User: The target is an AMMECR1 domain-containing protein from Pseudomonadota.

Target sequence: MWLAMLVMVCFSVLQKKQKRLLSCARASITQGLQGGWQREPPSLDKDEPGASFVTLTLQGRLRGCVGSLEVRQSLIVNVWQNAFNAAFRDSRFPPLDQEELGDVQIAISILTPALLLAADNEQDLLNKIRPGVDGLILEEGIHRATFLPSVWNTLPKSQDFLLHLKRKAGLADDYWSSSLKFTTYQTISFTE

Starting minibinder: MTPKELVEKKASKYKGGIDFSFEHDGNPAYALVFPEDKGYYTEYYVFIYYKKEIYTFSFKLPN

Co-folded model of the target and the binder:
Amino acid sequence: MWLAMLVMVCFSVLQKKQKRLLSCARASITQGLQGGWQREPPSLDKDEPGASFVTLTLQGRLRGCVGSLEVRQSLIVNVWQNAFNAAFRDSRFPPLDQEELGDVQIAISILTPALLLAADNEQDLLNKIRPGVDGLILEEGIHRATFLPSVWNTLPKSQDFLLHLKRKAGLADDYWSSSLKFTTYQTISFTE
Amino acid sequence: MTPKELVEKKASKYKGGIDFSFEHDGNPAYALVFPEDKGYYTEYYVFIYYKKEIYTFSFKLPN
Repeated sequence: MWLAMLVMVCFSVLQKKQKRLLSCARASITQGLQGGWQREPPSLDKDEPGASFVTLTLQGRLRGCVGSLEVRQSLIVNVWQNAFNAAFRDSRFPPLDQEELGDVQIAISILTPALLLAADNEQDLLNKIRPGVDGLILEEGIHRATFLPSVWNTLPKSQDFLLHLKRKAGLADDYWSSSLKFTTYQTISFTE
Repeated sequence: MTPKELVEKKASKYKGGIDFSFEHDGNPAYALVFPEDKGYYTEYYVFIYYKKEIYTFSFKLPN
């Protein structure tokens, strides 16, 4: 069955990484609370380059979420930094305190490589993006914005999704130009 | 407890799972998969018992 094969392939890729990445995220936050946090994790072997988002929830509610889509460094370093930033540098929330550490739940989303999505016009783009599945990156000059696939939960209509992405990029609601560049990616997610 | 019972306990908030056993690196593994139809896509929540640990992850596929 195709589902069983897909699950086994995903497991073969994630089995050794999942526990290590979750431990890395928790260690980063713990060290942030203790002081002396550094931009790279201590004494960890590098793995392949990757991008992630780290999401913190407290009692089922969002408590912080930070990530980047650009693959600039190893995945484990990316997770280390995103976990710290989700806990202490997400401006929507105060820095995580020691009393919250034991109750916070950590989730990690690993991003697939972003691929160019060619679109002739806005309607063509709207027909090509897949609600609930695709993350979307918009770029034009200095205007850049990204939505994770989870944003579909609050913006399930493609028109609204794109409109808010343009706003996040600092573009007008009805703006369209042939110089707009779009890329899509997907995520594989796991939690503690 | 059996692997099935352990996974079902971990996944207690989900219903209607699809299960199967497989081998990974010469060791038995037991998987329980919960597809949740979200309209435009299905999200698959996966729970796997392997070498006395439970691994969880999810992914989405378009409908």

All structures and binding outcomes here come from computation, not measurement.

The binder's loop residue Tyr40 rests against target Pro131. Does Tyr40Asn damage binding?

Advisor: It does; predicted binding suffers badly, and the variant has no reliable placement on the target. The lost proline contact alone may not explain so large a drop.

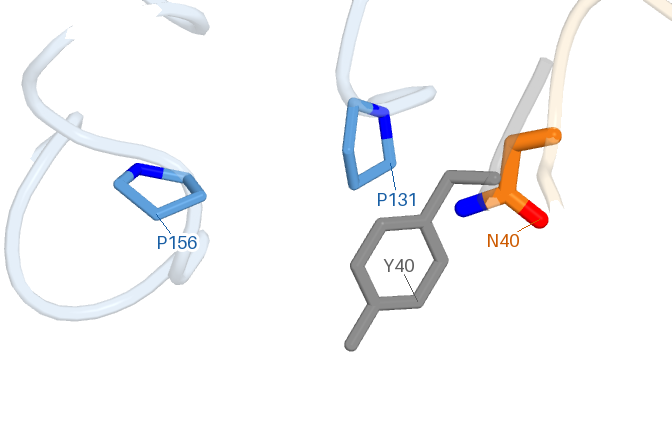
Tyr40Asn laid onto the earlier design's pose near target Pro131 and Pro156, with the old side chain gray, the new one orange and target residues blue. These views use one predicted model apiece and draw its polar contacts as dashes; some don't hold up in repeat predictions, and the text doesn't count them.

User: If Tyr40Leu replaces that same ring beside target Pro131, is the binder stronger or weaker?

Advisor: Much weaker, by prediction. Again no dependable bound arrangement emerges, so keeping the side chain hydrophobic is apparently not enough. The starting design remains the template.

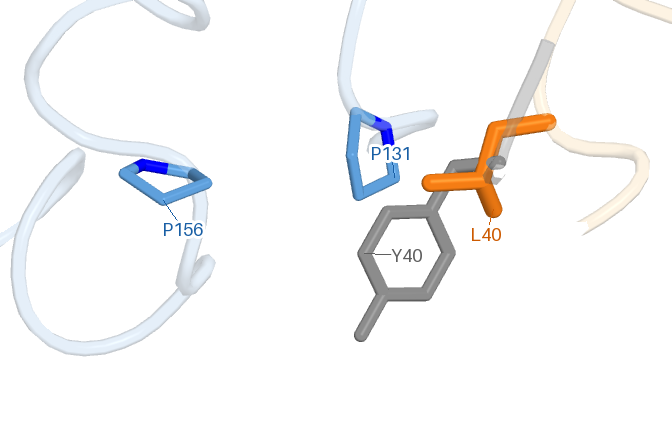
Tyr40Leu laid onto the earlier design's pose, with target Pro131 and Pro156.

User: Phe20, in the binder's first strand, touches target Ala4 and Val7. Say we make Phe20Val: gain, loss or no real change?

Advisor: No real change is predicted. Valine keeps both contacts and adds target Leu3, which binder Ile18 and Val33 now also touch. That packing may make up for the smaller side chain.

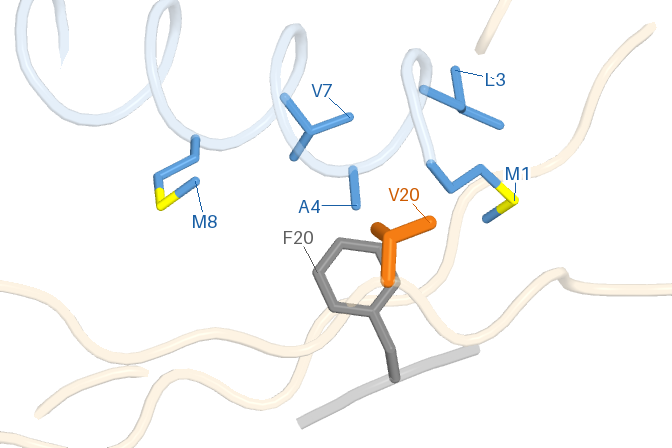
Phe20Val with target Met1, Leu3, Ala4, Val7 and Met8.

User: Val46, in the binder's third strand, sits against target Val7. Does Val46Lys favor binding or disfavor it?

Advisor: It strongly disfavors predicted binding, leaving no trustworthy model of the complex. A long, charged side chain is probably costly to bury against this nonpolar stretch of target helix.

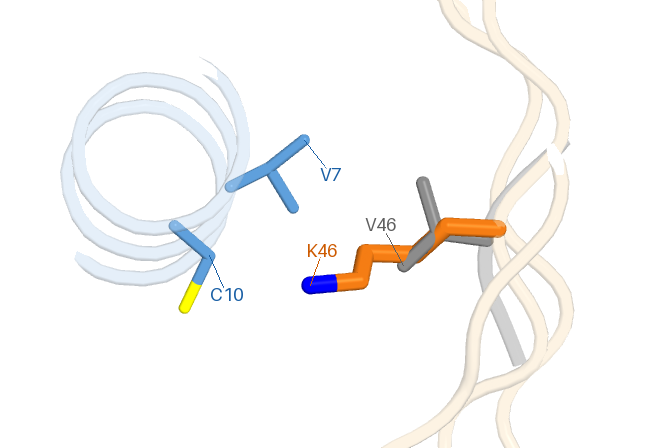
Val46Lys with target Val7 and Cys10.

User: Phe57, in the binder's fourth strand, covers target Cys10, Phe11 and Leu14. True or false: Phe57Asp binds less tightly than the template.

Advisor: True, it is predicted to bind less tightly. Aspartate only grazes target Cys10, and the binder shifts, bringing its Ile18 and Val33 onto target Leu3 and its Tyr55 onto target Leu14. Those contacts seemingly cannot repay trading a ring for a charge on a hydrophobic patch.

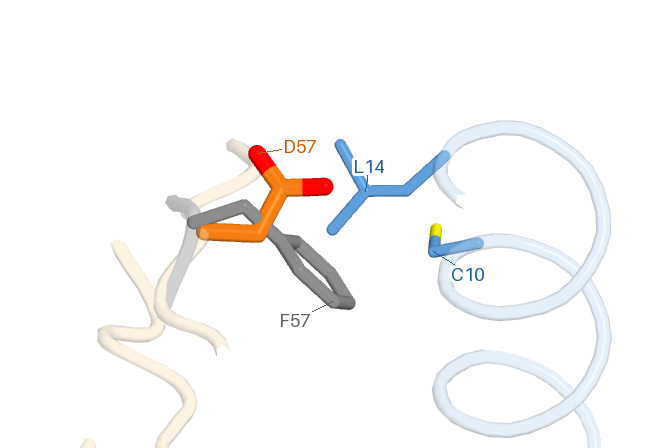
Phe57Asp with target Cys10 and Leu14, the old binder laid onto the new pose.

User: Ile48, in the binder's third strand, leans on target Phe11. Pick the word for Ile48Leu: stronger or weaker?

Advisor: Weaker, as modelled. Leucine still meets target Phe11, while binder Ile18 and Val33 gain target Leu3 and binder Tyr55 gains target Gln18. The contacts don't explain the decline, though isoleucine's branching near the backbone may suit a strand better.

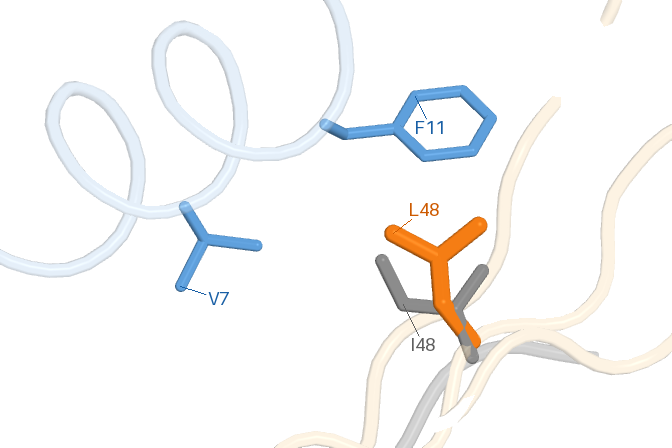
Ile48Leu with target Val7 and Phe11.

User: Ser58, in the binder's fourth strand, makes a backbone-to-backbone hydrogen bond with target Ser189. Does Ser58Thr harm binding?

Advisor: It doesn't; predicted binding is stable. Threonine keeps the same bond, presumably because this pairing between strands relies on main-chain atoms.

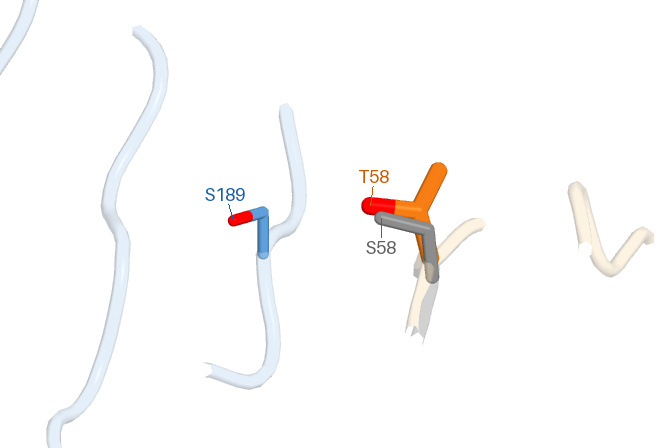
Ser58Thr with target Ser189.

User: Glu53, in the same binder strand, only brushes target Lys19. Would Glu53Gln make a stronger or weaker binder?

Advisor: Neither; the prediction is comparable to before. Glutamine lies against target Thr191 and hydrogen-bonds to its backbone, and binder Tyr55 gains target Gln18. However, binder Lys13 comes close to target Arg130, and repulsion between these positive charges may offset the gains.

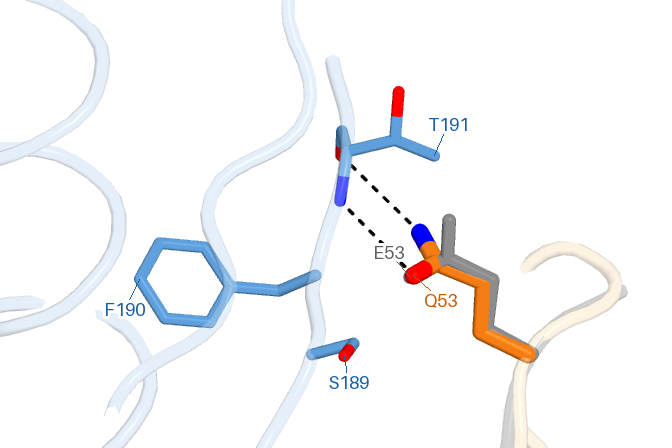
Glu53Gln with target Ser189, Phe190 and Thr191, the old binder laid onto the new pose.

User: Further along that strand, binder Lys60 hardly reaches target Gly132 and Val133. With Lys60Arg, is there a gain, a loss or no real change?

Advisor: A predicted gain. Arginine hydrogen-bonds to the backbone of target Gly132, probably because its longer side chain and broad guanidinium group reach this loop more easily. This variant becomes the template.

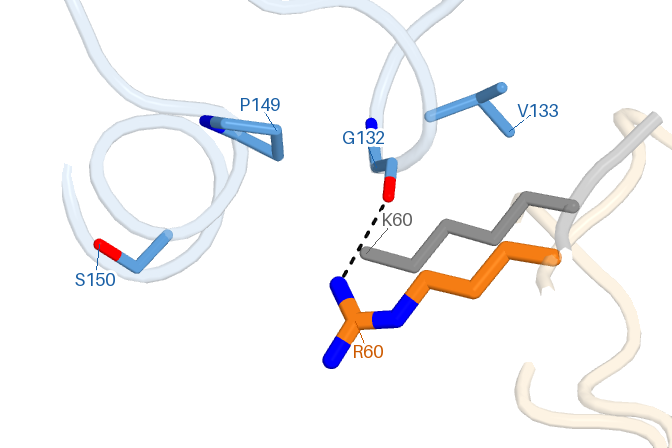
Lys60Arg with target Gly132, Val133, Pro149 and Ser150.

User: His24, in the binder's first strand, contacts target Phe11 and Ser12. Does His24Tyr favor binding or disfavor it?

Advisor: Neither, the predictions suggest. Tyrosine retains both contacts and extends to target Gln15, but touching that flexible polar side chain seems to add little. The template keeps histidine.

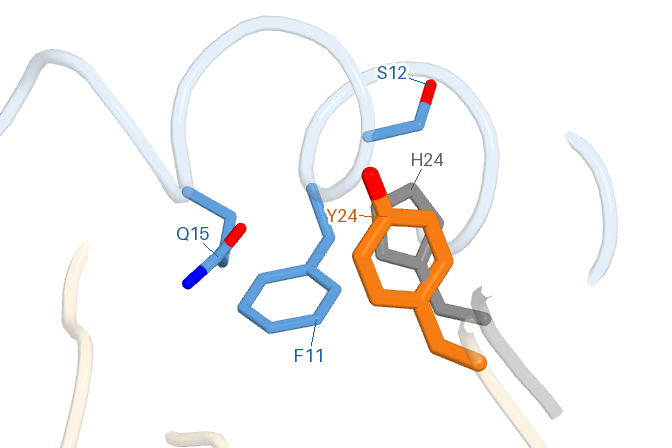
His24Tyr with target Phe11, Ser12 and Gln15.

User: Asp25, in a binder loop, has no lasting contact with the target. True or false: Asp25Glu binds less tightly than the template.

Advisor: False; computed binding is roughly equal. The longer glutamate forms a salt bridge with target Lys16, which may be worth little where water competes for both charges. The template is unchanged.

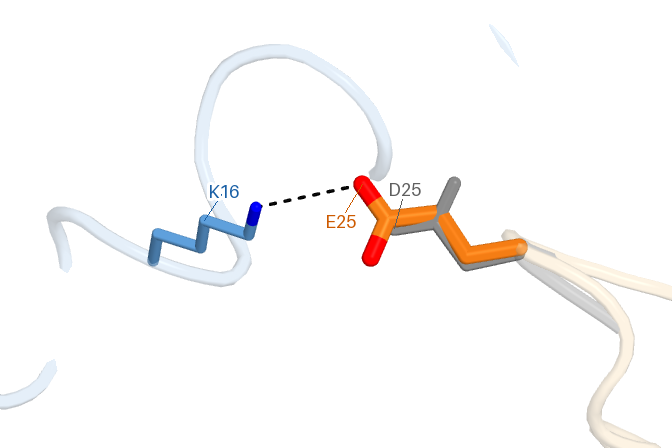
Asp25Glu with target Lys16.

User: Asp25Glu+Val33Leu pairs that loop replacement with one in the binder's second strand, where Val33 just skims target Leu3 and Val7. Stronger or weaker?

Advisor: Stronger, by prediction, and both replacements enter the template. Binder Glu25 bridges to target Lys16, and binder Leu33 settles against target Leu3 and Val7. Binder Phe59 also gains target Leu3, while binder Tyr55 loses target Lys19. Since Asp25Glu alone changes little, the likely cause is leucine filling a hydrophobic gap.

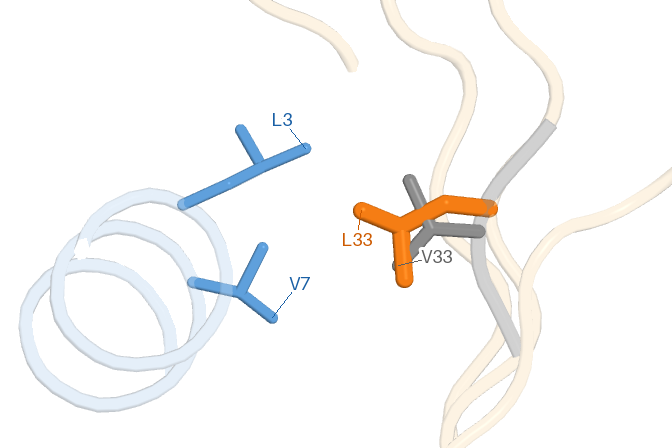
Val33Leu with target Leu3 and Val7.

User: Thr56, in the binder's fourth strand, hydrogen-bonds through its backbone to target Gln18. Does Thr56Asn damage binding?

Advisor: It doesn't; predicted binding improves. Asparagine keeps that bond and adds hydrogen bonds to the backbone and side chain of target Thr191. Binder Tyr55 regains target Lys19, and binder Phe57 picks up target Val7. An amide that both donates and accepts hydrogen bonds probably suits this polar part of the target strand. Asn56 joins the template.

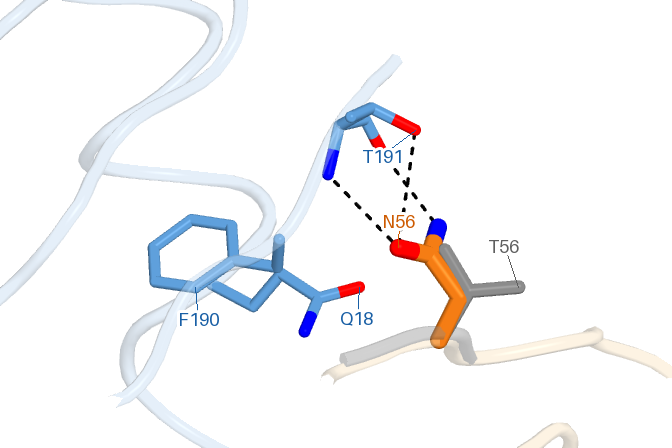
Thr56Asn with target Gln18, Phe190 and Thr191.

User: In this template, binder Glu53 lies against target Lys19 in a salt bridge, and binder Tyr40 still touches target Pro131. Would you call Tyr40Phe+Glu53Asp stronger or weaker?

Advisor: Neither; modelled binding is comparable, and the template stays. Phenylalanine touches target Pro131 and Pro156, while the shorter aspartate loses regular contact with the target. The effects may cancel, or both may be small.

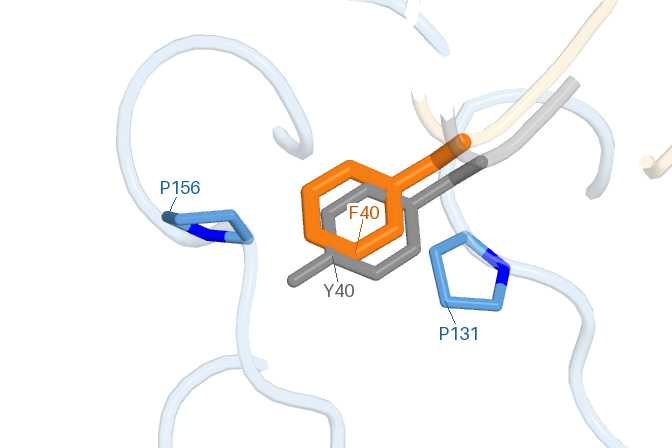
Tyr40Phe with target Pro131 and Pro156.

User: Say Tyr40Gly removes the binder's ring from target Pro131 altogether. Gain, loss or no real change?

Advisor: No real change is predicted, although glycine makes no persistent target contact. The ring therefore looks dispensable here. The contacts don't explain why asparagine and leucine fare so poorly, but those replacements are in the starting design, and this template may be more tolerant.

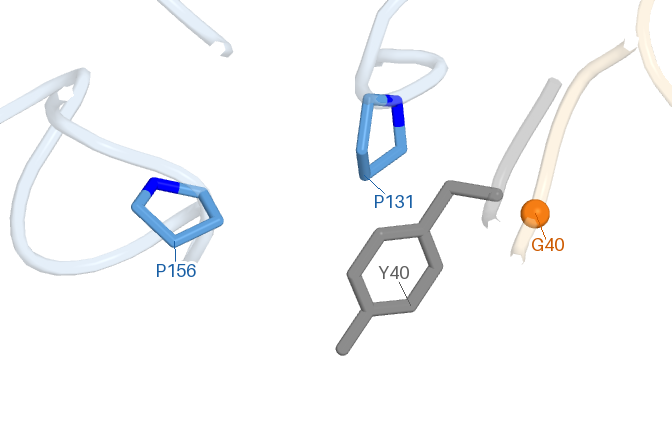
Tyr40Gly with target Pro131 and Pro156.

User: Does Tyr40Phe alone, which takes only the hydroxyl off the ring beside target Pro131, favor binding or disfavor it?

Advisor: Neither, as computed. Phenylalanine still rests on target Pro131, suggesting that the hydroxyl contributes little. Tyr40 stays in the template.

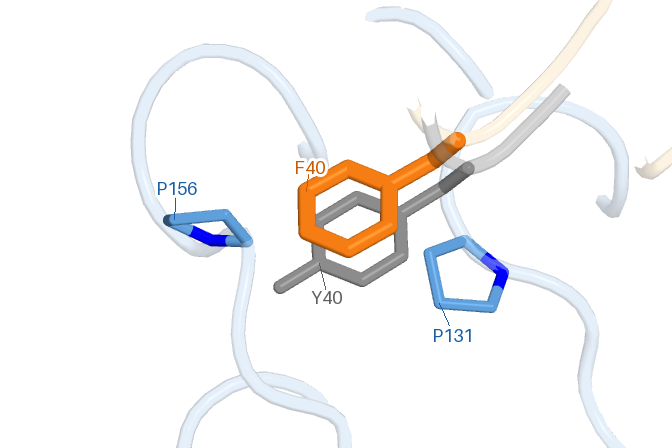
Tyr40Phe beside target Pro131 and Pro156.

User: Binder Glu25 forms a salt bridge with target Lys16. True or false: the Glu25Asp variant binds less tightly than the template.

Advisor: False; expected binding is roughly equal. Aspartate scarcely reaches target Lys16, which supports the reading that the bridge is minor and binder Leu33 drives the earlier paired gain. The template retains Glu25.

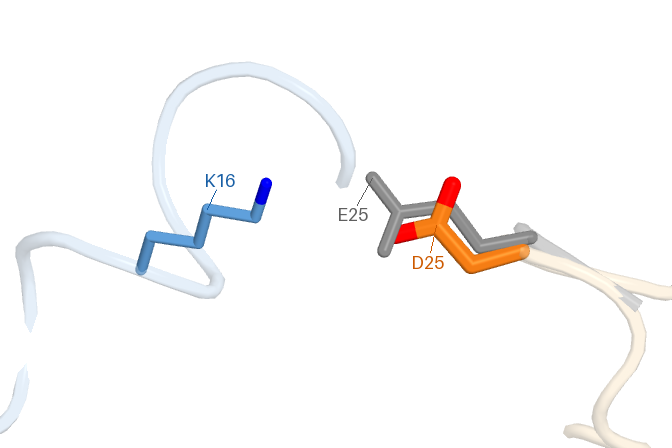
Glu25Asp with target Lys16.

User: Binder Phe20 sits on target Ala4 and Val7, and binder Asn56 hydrogen-bonds to target Gln18 and Thr191. Which word fits Phe20Pro+Asn56Asp: stronger or weaker?

Advisor: Far weaker in the predictions, with no credible bound position. Proline lacks a backbone NH and may disrupt the binder's first strand, while aspartate loses the amide's hydrogen-bond donor and adds a charge. Neither replacement appears alone, so their shares are unknown.

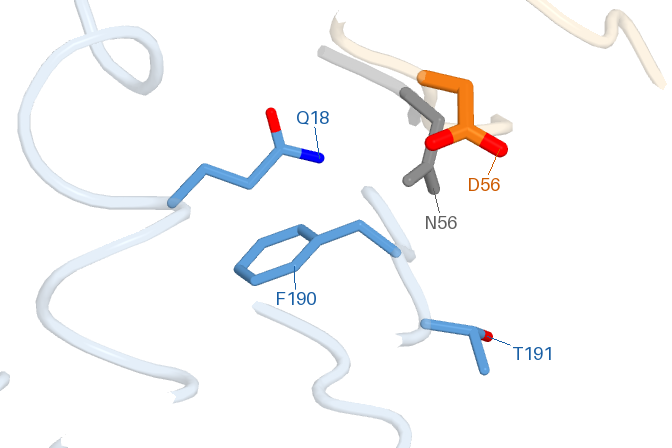
Asn56Asp with target Gln18, Phe190 and Thr191.

User: Which design ranks best overall?

Advisor: The template carrying Asp25Glu+Val33Leu+Thr56Asn+Lys60Arg. It is predicted to bind far better than the start, and its interface is modelled with confidence.

Its sequence: MTPKELVEKKASKYKGGIDFSFEHEGNPAYALLFPEDKGYYTEYYVFIYYKKEIYNFSFRLPN

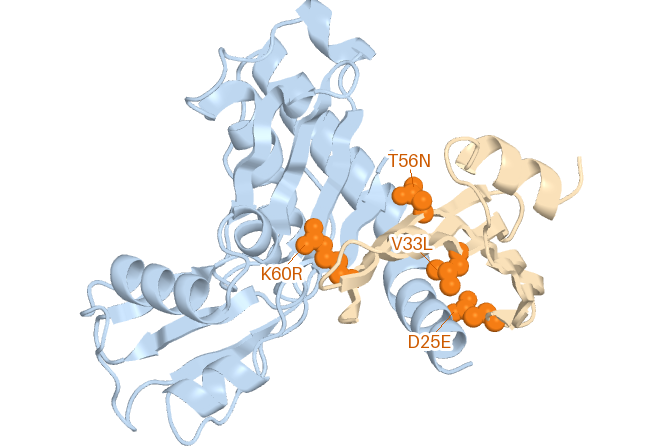
The whole final complex, with the target pale blue, the binder pale orange and the side chains that differ from the start as orange spheres.

User: What does this target want from a binder?

Advisor: The predictions favor nonpolar cover for the target helix running from Trp2 through Leu14, especially around Val7 and Phe11. Binder Phe20, Phe22, Leu33, Tyr44, Val46, Ile48, Tyr50, Tyr55, Phe57, Phe59 and Leu61 supply most of it. Among the side chains compared, they favor leucine at binder position 33, valine at 46, isoleucine at 48 and phenylalanine at 57, while position 20 accepts valine too.

Beside that core, they favor hydrogen bonds from the binder's fourth strand: asparagine at 56 to target Thr191, the backbone of serine or threonine at 58 to target Ser189, and arginine at 60 to target Gly132. The salt bridge from binder position 25 appears optional, and position 24 takes histidine or tyrosine.

The predictions argue against putting charges into the hydrophobic face, as with Val46Lys and Phe57Asp, and against Phe20Pro+Asn56Asp. Even the conservative Ile48Leu is disfavored. Binder position 40 needs care, since phenylalanine and glycine are tolerated in the best design, but asparagine and leucine sharply reduce predicted binding in the starting one.